Designing a minibinder against the ribonuclease VapC

A protein surface that mixes exposed hydrocarbon with charged groups sets a binder two tasks at once. It must cover the nonpolar parts closely enough to displace water, and it must supply partners for any polar groups it buries in doing so. The site considered here, on the ribonuclease VapC from Pseudomonadota, is such a surface, with aromatic and aliphatic side chains lying among several arginines. All structures and changes in binding described below are a computational model's predictions, and none is an experimental observation.

Target sequence: MKSTDTLVDTGFLVALFNDADPHHAGAVGVLRELAGRRLYTVWEVLTEAGHLLDDAGWLNLLRWAAAGRLTILTSDPADLSEIADFTERYADGGADLADVALVFAADRTGIYNVLTVDRKDFDRYRSPLGKRLKRLWLKD

Starting binder sequence: EERTLDELFEILLSGDGDLDDEEFEEIFFELADLAIEIAVHSKDEEDKEKAYRYFNEAKFKYEKR

Backbone model:
Amino acid sequence: MKSTDTLVDTGFLVALFNDADPHHAGAVGVLRELAGRRLYTVWEVLTEAGHLLDDAGWLNLLRWAAAGRLTILTSDPADLSEIADFTERYADGGADLADVALVFAADRTGIYNVLTVDRKDFDRYRSPLGKRLKRLWLKD
Amino acid sequence: EERTLDELFEILLSGDGDLDDEEFEEIFFELADLAIEIAVHSKDEEDKEKAYRYFNEAKFKYEKR
């Protein structure tokens, strides 16, 4: 894994693949600024994006990922007890499975850079290893 | 300094033997990002068709490496 490797969340993918999203232009711009970084996500994020994108956007996302532009990581079922504890700890902030899976993937891969439109939830999270995700976009 | 879709595609076609795998990957990622941006946002159907075509051809070469 390289220090420039980057996780992406549902909100970023939806913004990128839906030109009506209020963050669309920003998502395109930040991706250009980060110039060819290796991008990673989790199946939980991809599933959530599929619910939020129209058919054309979803097909575009699938083809983009299938080409190797976006690497899809698989969650480990052995983590489910810790995932439940994490979800309970952050329940007030609205942690959902896609967010939680991404935090656990960060510890598994050592990738802590994230592209997201969600500044509050990711800023609060401490991974099981005590790490914070570093938001690359929409910084204060 | 932004490269066009045509420029990125030409680099992958003509420079394939001169690029190492990491260099090829980086150019392919730039092309893939630009092609999808055009496919999602452009109002010109010819530009969208070209973007899909270049993306698919570049993808085929990338998969062979």
């Amino acid at each position: 894994m390289k220090s420039t490797d980057t996780l992406v969340d549902t909100g970023f993918l939806v913004a990128l693949f839906n030109d009506a999203d209020p963050h669309h232009a920003g998502a395109v711009g930040v991706l250009r600024e980060l110039a060819g970084r290796r991008l990673y996500t989790v199946w939980e994020v991809l599933t959530e994006a599929g619910h939020l994108l129209d058919d054309a956007g979803w097909l575009n996302l699938l083809r983009w990922a299938a080409a190797g532009r976006l690497t899809i990581l698989t969650s480990d079922p052995a983590d489910l007890s810790e995932i439940a504890d994490f979800t309970e700890r952050y329940a007030d902030g609205g942690a959902d499975l896609a967010d939680v899976a991404l935090v656990f993937a960060a510890d598994r891969t050592g990738i802590y850079n994230v592209l997201t439109v969600d500044r509050k939830d990711f800023d609060r999270y401490r991974s099981p290893l005590g790490k914070r995700l570093k938001r690359l976009w929409l910084k204060d | 300094e932004e490269r066009t879709l045509d420029e990125l595609f030409e680099i992958l076609l003509s420079g394939d033997g001169d690029l190492d795998d990491e260099e090829f990957e980086e150019i392919f990622f730039e092309l893939a990002d630009l092609a999808i941006e055009i496919a999602v946002h452009s109002k010109d159907e010819e530009d969208k068709e070209k973007a899909y075509r270049y993306f698919n051809e570049a993808k085929f070469k990338y998969e062979k490496r």

The 65-residue binder meets the target mainly through its second helix, with further contacts from its third helix and its N-terminus. The target presents helical residues such as Phe17, Val28, Arg32, Trp64 and Ala67, bordered by loops that carry Lys2, Gly36, Arg38 and Arg69. Every edit is made in the binder, and each mutant is compared with the template, the best design up to that point. The starting design is the first template.

1. The edit V40I adds a methylene group to Val40 of helix 2, which rests against the target's Phe17 and Asp19. The mutant is a poorer predicted binder, and the template is kept. Ile40 touches the same residues, and the binder's neighboring His41 gains a hydrogen bond to the target's His24. These contacts do not explain the decline, though the longer side chain may fit the available space less comfortably.

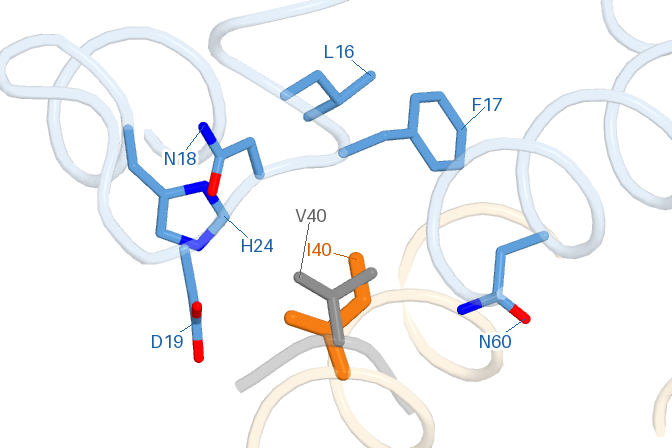
The V40I edit near the target's Phe17, Asp19 and His24, with the old side chain in gray, the new one in orange and target residues in blue. Only one of the repeated predictions is pictured each time, with dashes for its possible hydrogen bonds; the discussion ignores those that don't recur across predictions.

2. E26W puts a large indole ring in place of Glu26, a helix 2 residue with no consistent contact to the target. This mutant underperforms badly in silico and is dropped. The model cannot place it reliably on the target, so no new contacts can be assigned. Position 26 lies near the target's Ala35 and Gly36, and a bulky, rigid ring may obstruct the approach to that loop.

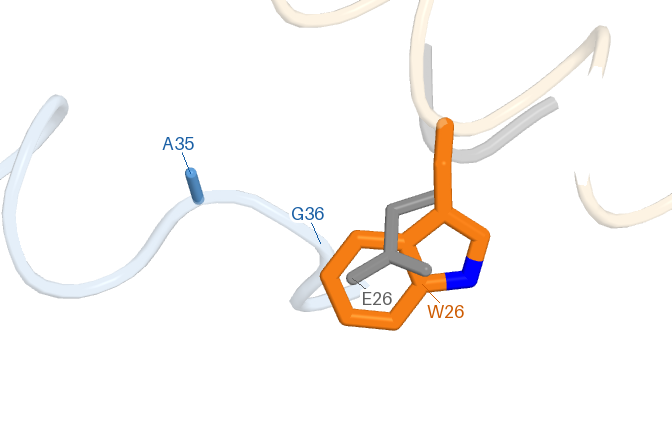
The E26W edit beside the target's Ala35 and Gly36.

3. Near the binder's N-terminus, Glu2 forms a salt bridge with the target's Arg32, and E2Q removes its charge while preserving its shape. Predicted binding is essentially unchanged, so the template stands. Gln2 lies against Arg32 and hydrogen-bonds to it. A neutral polar partner appears to be enough here, perhaps because the binder's Glu37 also pairs with this arginine.

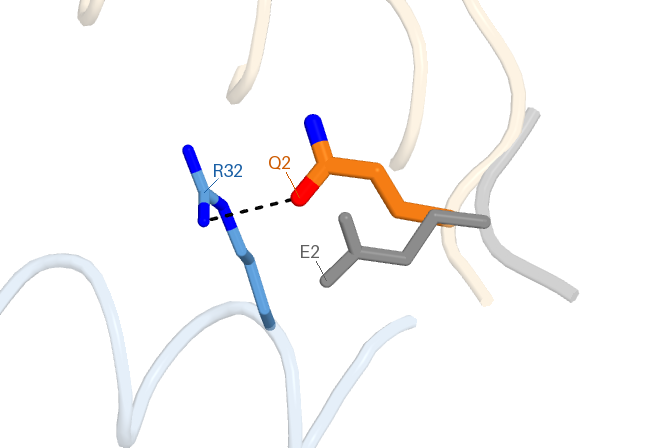
The E2Q edit with the target's Arg32.

4. K59N shortens Lys59 of helix 3, which lies against the target's Ala67. The result is expected to be a much weaker binder and is set aside. Its position on the target is uncertain. Lysine has a long hydrocarbon stem that can cover a methyl group while leaving its charge in water. Asparagine lacks that reach and is less favorable in a helix, and either difference could contribute.

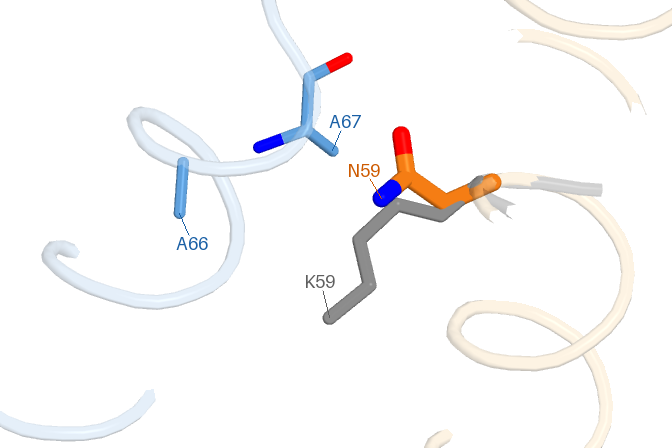
The K59N edit near the target's Ala66 and Ala67.

5. Phe29 of helix 2 spreads across the target's Gly36, Arg37, Arg38 and Arg69, and F29N exchanges its ring for a small amide. The mutant is a far poorer predicted binder, and Phe29 stays. No dependable binding arrangement emerges. An aromatic face suits both exposed backbone and the flat guanidinium group of arginine, so the loss of that broad surface is a likely cause.

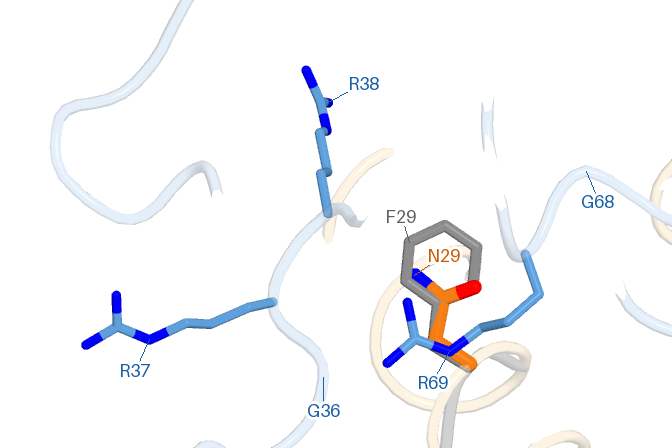
The F29N mutant laid onto the template's pose, with the target's Gly36, Arg37, Arg38 and Arg69.

6. The double edit V40A/H41Y trims Val40, which touches the target's Phe17 and Asp19, and enlarges His41, which only grazes the target's Asp19 and His24. In silico the pair underperforms by a wide margin, and neither edit is kept. The model finds no convincing way to seat this mutant. Alanine may leave Phe17 poorly covered, or tyrosine may crowd its surroundings, but the two effects cannot be separated.

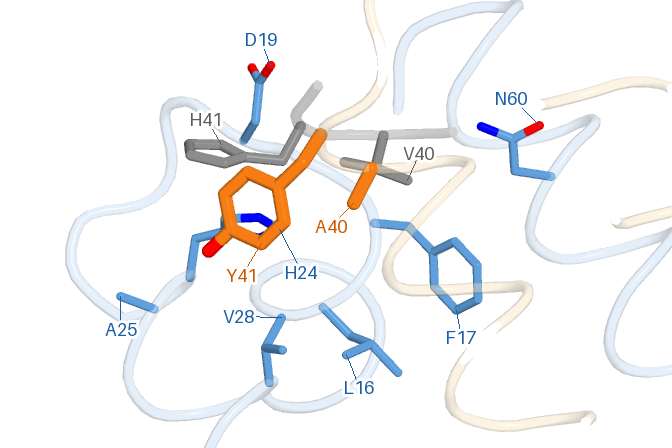
The V40A/H41Y edits near the target's Phe17, Asp19 and His24.

7. H41N replaces the same histidine, with its marginal contacts to the target's Asp19 and His24, by a smaller polar residue. This mutant is a better predicted binder and becomes the template. Asn41 sits against His24 and forms a hydrogen bond with it. The compact amide, able both to donate and to accept, probably meets the target's ring at a more suitable distance and angle. Mutant 1 also had a hydrogen bond from this position to His24, so overall fit seems to matter as well as the bond itself.

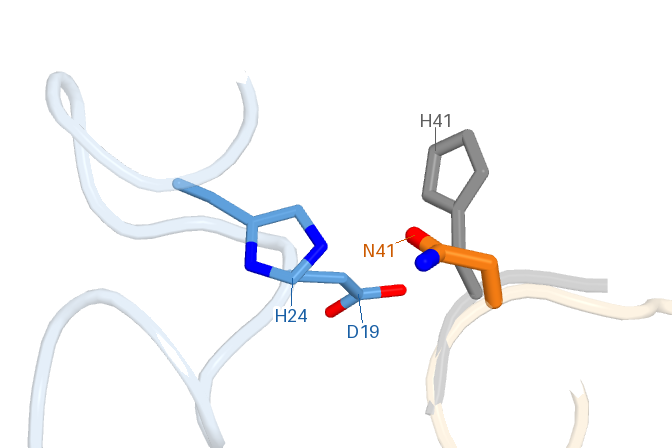
The H41N edit with the target's Asp19 and His24.

8. V40T swaps a methyl group for a hydroxyl on Val40, still in contact with the target's Phe17 and Asp19. The mutant performs on a par with the template in silico, and valine is retained. Thr40 keeps the contact with Phe17 but loses that with Asp19. Threonine has nearly the shape of valine, and the comparison with isoleucine suggests that size counts for more here than strict hydrophobicity.

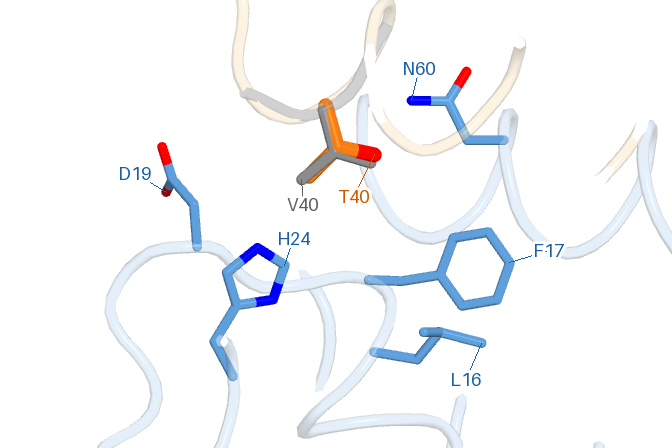
The V40T edit near the target's Phe17 and Asp19.

9. F28Y/A32V alters two residues a turn apart on helix 2. Phe28 rests on the target's Ala67, while Ala32 makes only glancing contact with the target's Trp64 and Arg69. The mutant is expected to be a much stronger binder, and both edits join Asn41 in the new template. Tyr28 still covers Ala67 and now hydrogen-bonds to its backbone, and Val32 also lies against Ala67. Elsewhere, the binder's Val40 trades the target's Asp19 for Asn60, and its Phe29 loses contact with Gly36 and Arg37. Enclosing Ala67 while satisfying its backbone is a plausible source of the gain, although neither edit is tested alone.

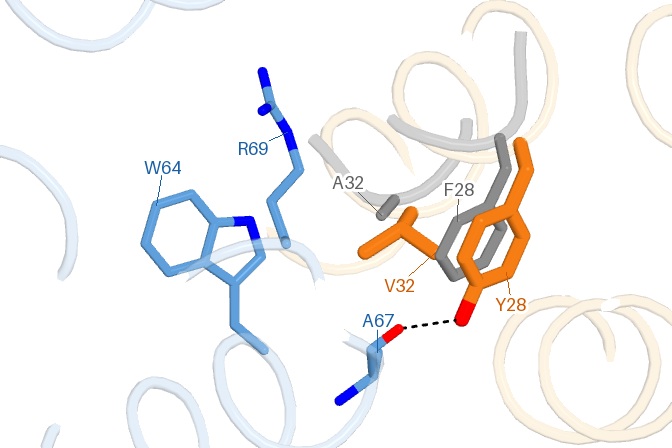
The F28Y/A32V edits with the target's Trp64, Ala67 and Arg69.

10. In this template Glu26 touches the target's Gly36, and E26K reverses its charge. There is no appreciable change in predicted binding, and the edit is not adopted. Lys26 makes the same contact with Gly36. Charge therefore seems unimportant at this position. Glutamate and lysine are both flexible and can bend toward solvent, which the tryptophan ring of mutant 2 would do less easily.

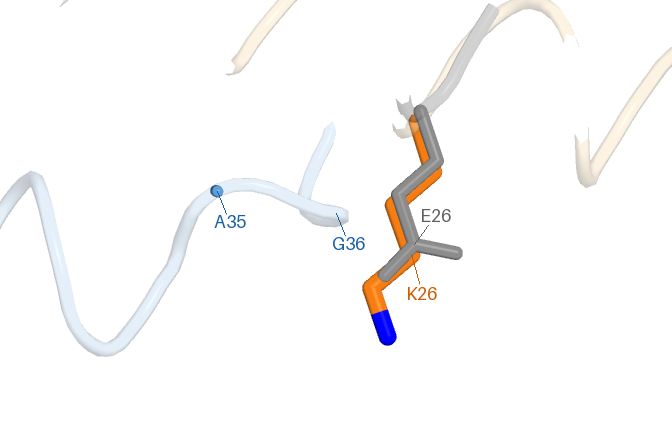
The E26K edit beside the target's Ala35 and Gly36.

11. E37D shortens Glu37 of helix 2, which lies across the target's Val28 and forms a salt bridge with its Arg32. The mutant underperforms in silico, so glutamate remains. Asp37 hardly reaches Val28 and no longer pairs with Arg32, while the binder's Glu2 adds a packing contact with that arginine. The charge is the same, so the missing methylene is the likely cause, since it both covers the valine and carries the carboxylate to its partner.

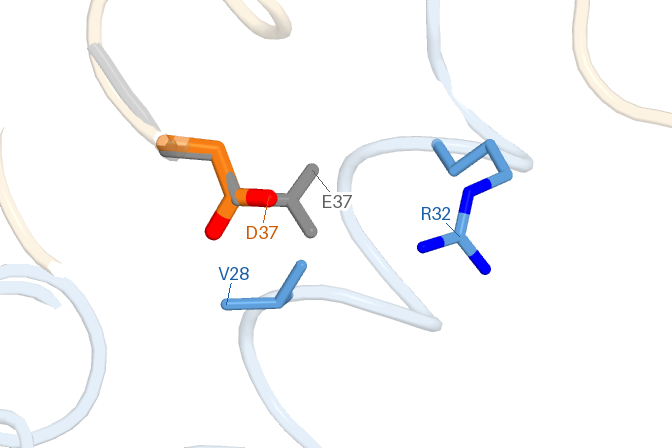
The E37D edit with the target's Val28 and Arg32.

12. E37Q/K59L neutralizes both Glu37, the partner of the target's Val28 and Arg32, and Lys59, which touches the target's Ala67. This combination is a much poorer predicted binder and is discarded. The modelled complex is too uncertain to yield contacts. Glutamine cannot form the salt bridge, and leucine is shorter and more branched than lysine. The result agrees with the sensitivity of both positions in mutants 4 and 11, but does not show which edit is responsible.

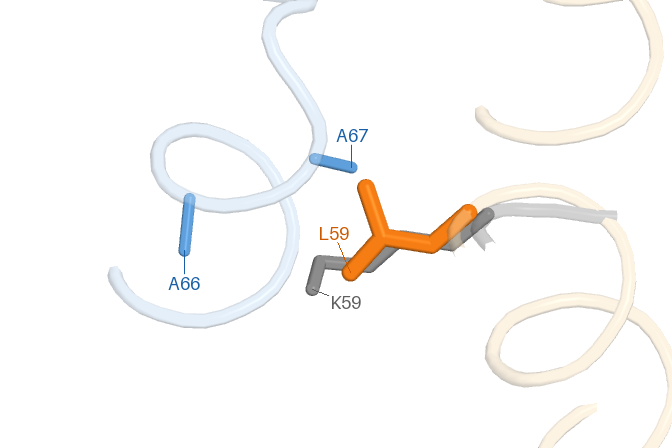
The K59L edit of the double mutant, laid onto the template's pose, near the target's Ala66 and Ala67.

13. Phe55 of helix 3 lies against the target's Arg63, Trp64 and Ala67, and F55P replaces it with proline. The mutant is expected to be a weaker binder, leaving the template as it is. Pro55 has no lasting contact with the target. The binder's Tyr52 gives up its hydrogen bond to Asn60 and meets Arg63, while its Lys59 gains a hydrogen bond to the backbone of Ala66. These adjustments apparently fail to make up for the lost ring, and proline, which has no backbone NH, may also distort the helix.

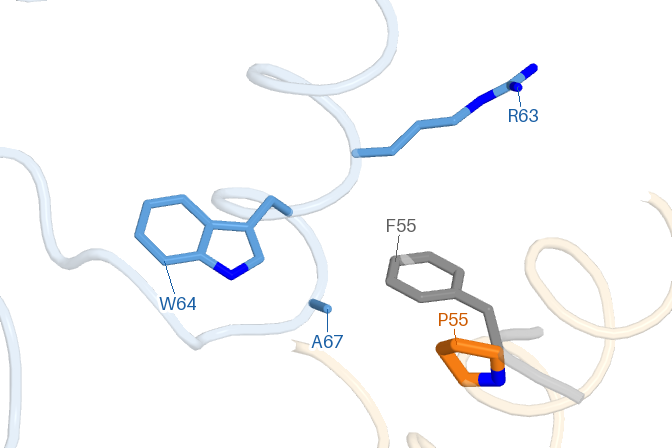
The F55P edit with the target's Arg63, Trp64 and Ala67.

14. F29M substitutes a flexible nonpolar chain for Phe29, whose contact in the present template is with the target's Arg69. The mutant underperforms severely in silico and is rejected. Met29 still touches Arg69, but the binder's Glu25 loses its salt bridge to Arg38, Glu26 leaves Gly36, and Phe55 leaves Trp64. Taken with mutant 5, this suggests that hydrophobicity alone is insufficient. The flat, rigid ring may both stack with arginine and hold the binder in register for its other contacts.

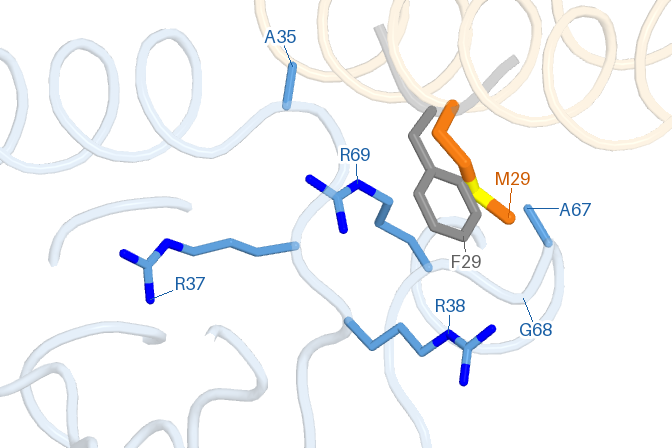
The F29M edit near the target's Arg37, Arg38 and Arg69.

15. I36T places a smaller, partly polar residue at Ile36 of helix 2, which contacts the target's Phe17 and Trp64. As a predicted binder the mutant is comparable to the template, and isoleucine is kept. Thr36 touches both rings, although the binder's Phe55 loses its contact with Trp64. The branched shape shared by isoleucine and threonine seems sufficient to cover this patch.

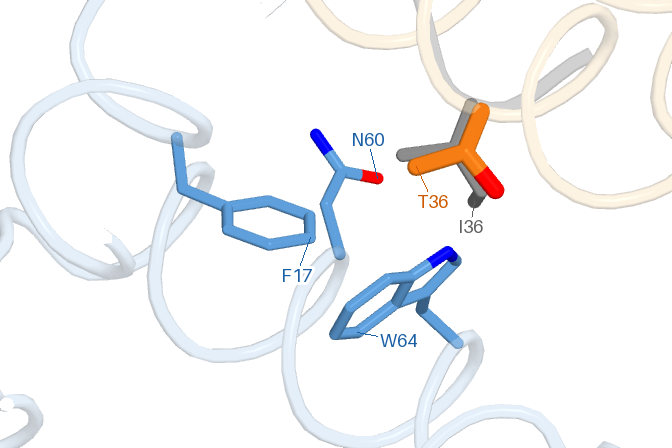
The I36T edit with the target's Phe17 and Trp64.

16. E22D shortens Glu22 of helix 2, the salt-bridge partner of the target's Lys2. Predicted binding stays about level, and the template is unchanged. Asp22 preserves the salt bridge. The same substitution is costly at position 37, but here the partner is a lysine near the chain terminus, which can probably move to meet the shorter acid.

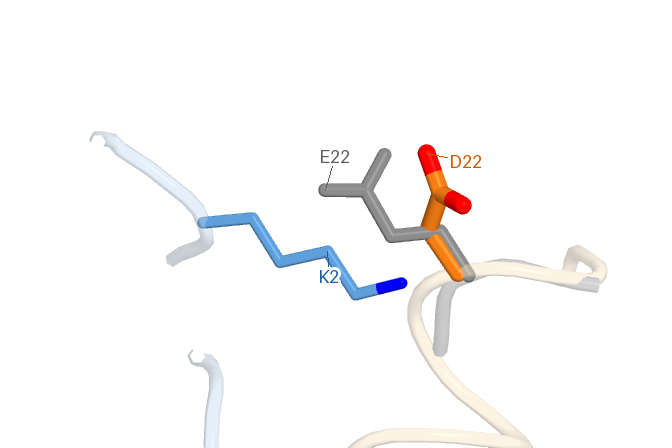
The E22D edit with the target's Lys2.

The best design overall is mutant 9, which carries F28Y/A32V/H41N. It is expected to be a much stronger binder than the starting design, and its interface is modelled with confidence.

Final binder sequence: EERTLDELFEILLSGDGDLDDEEFEEIYFELVDLAIEIAVNSKDEEDKEKAYRYFNEAKFKYEKR

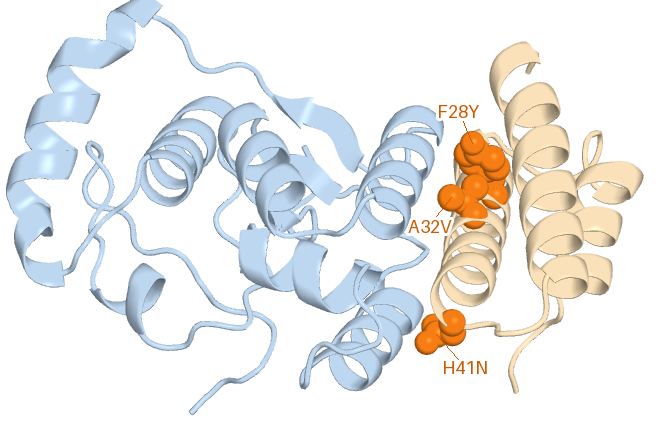
The final complex, with the target in pale blue, the binder in pale orange and the side chains that differ from the start as orange spheres.

For this target, the predictions favor a binder that closely surrounds Ala67. Tyr28 and Val32, introduced together, supply nonpolar cover and a hydrogen bond to the target's backbone, alongside the ring of Phe55 and the long stem of Lys59. They also favor an aromatic ring at binder position 29 against the target's Arg69, a full-length glutamate at 37 to span Val28 and Arg32, and a small amide at 41 facing His24. Compact branched residues at 36 and 40 suit the target's Phe17, and threonine is tolerated at either position when tried singly. The binder's Asp33, which engages Trp64 and Arg69, Glu25, which pairs with Arg38, and Tyr52, which bonds to Asn60, are part of the modelled interface but remain untested.

The periphery appears more permissive, accepting glutamine at binder position 2, aspartate at 22 and lysine at 26. The predictions argue against a bulky ring at 26, a longer side chain at 40, shorter ones at 37 or 59, proline at 55, and above all the loss of the aromatic ring at 29.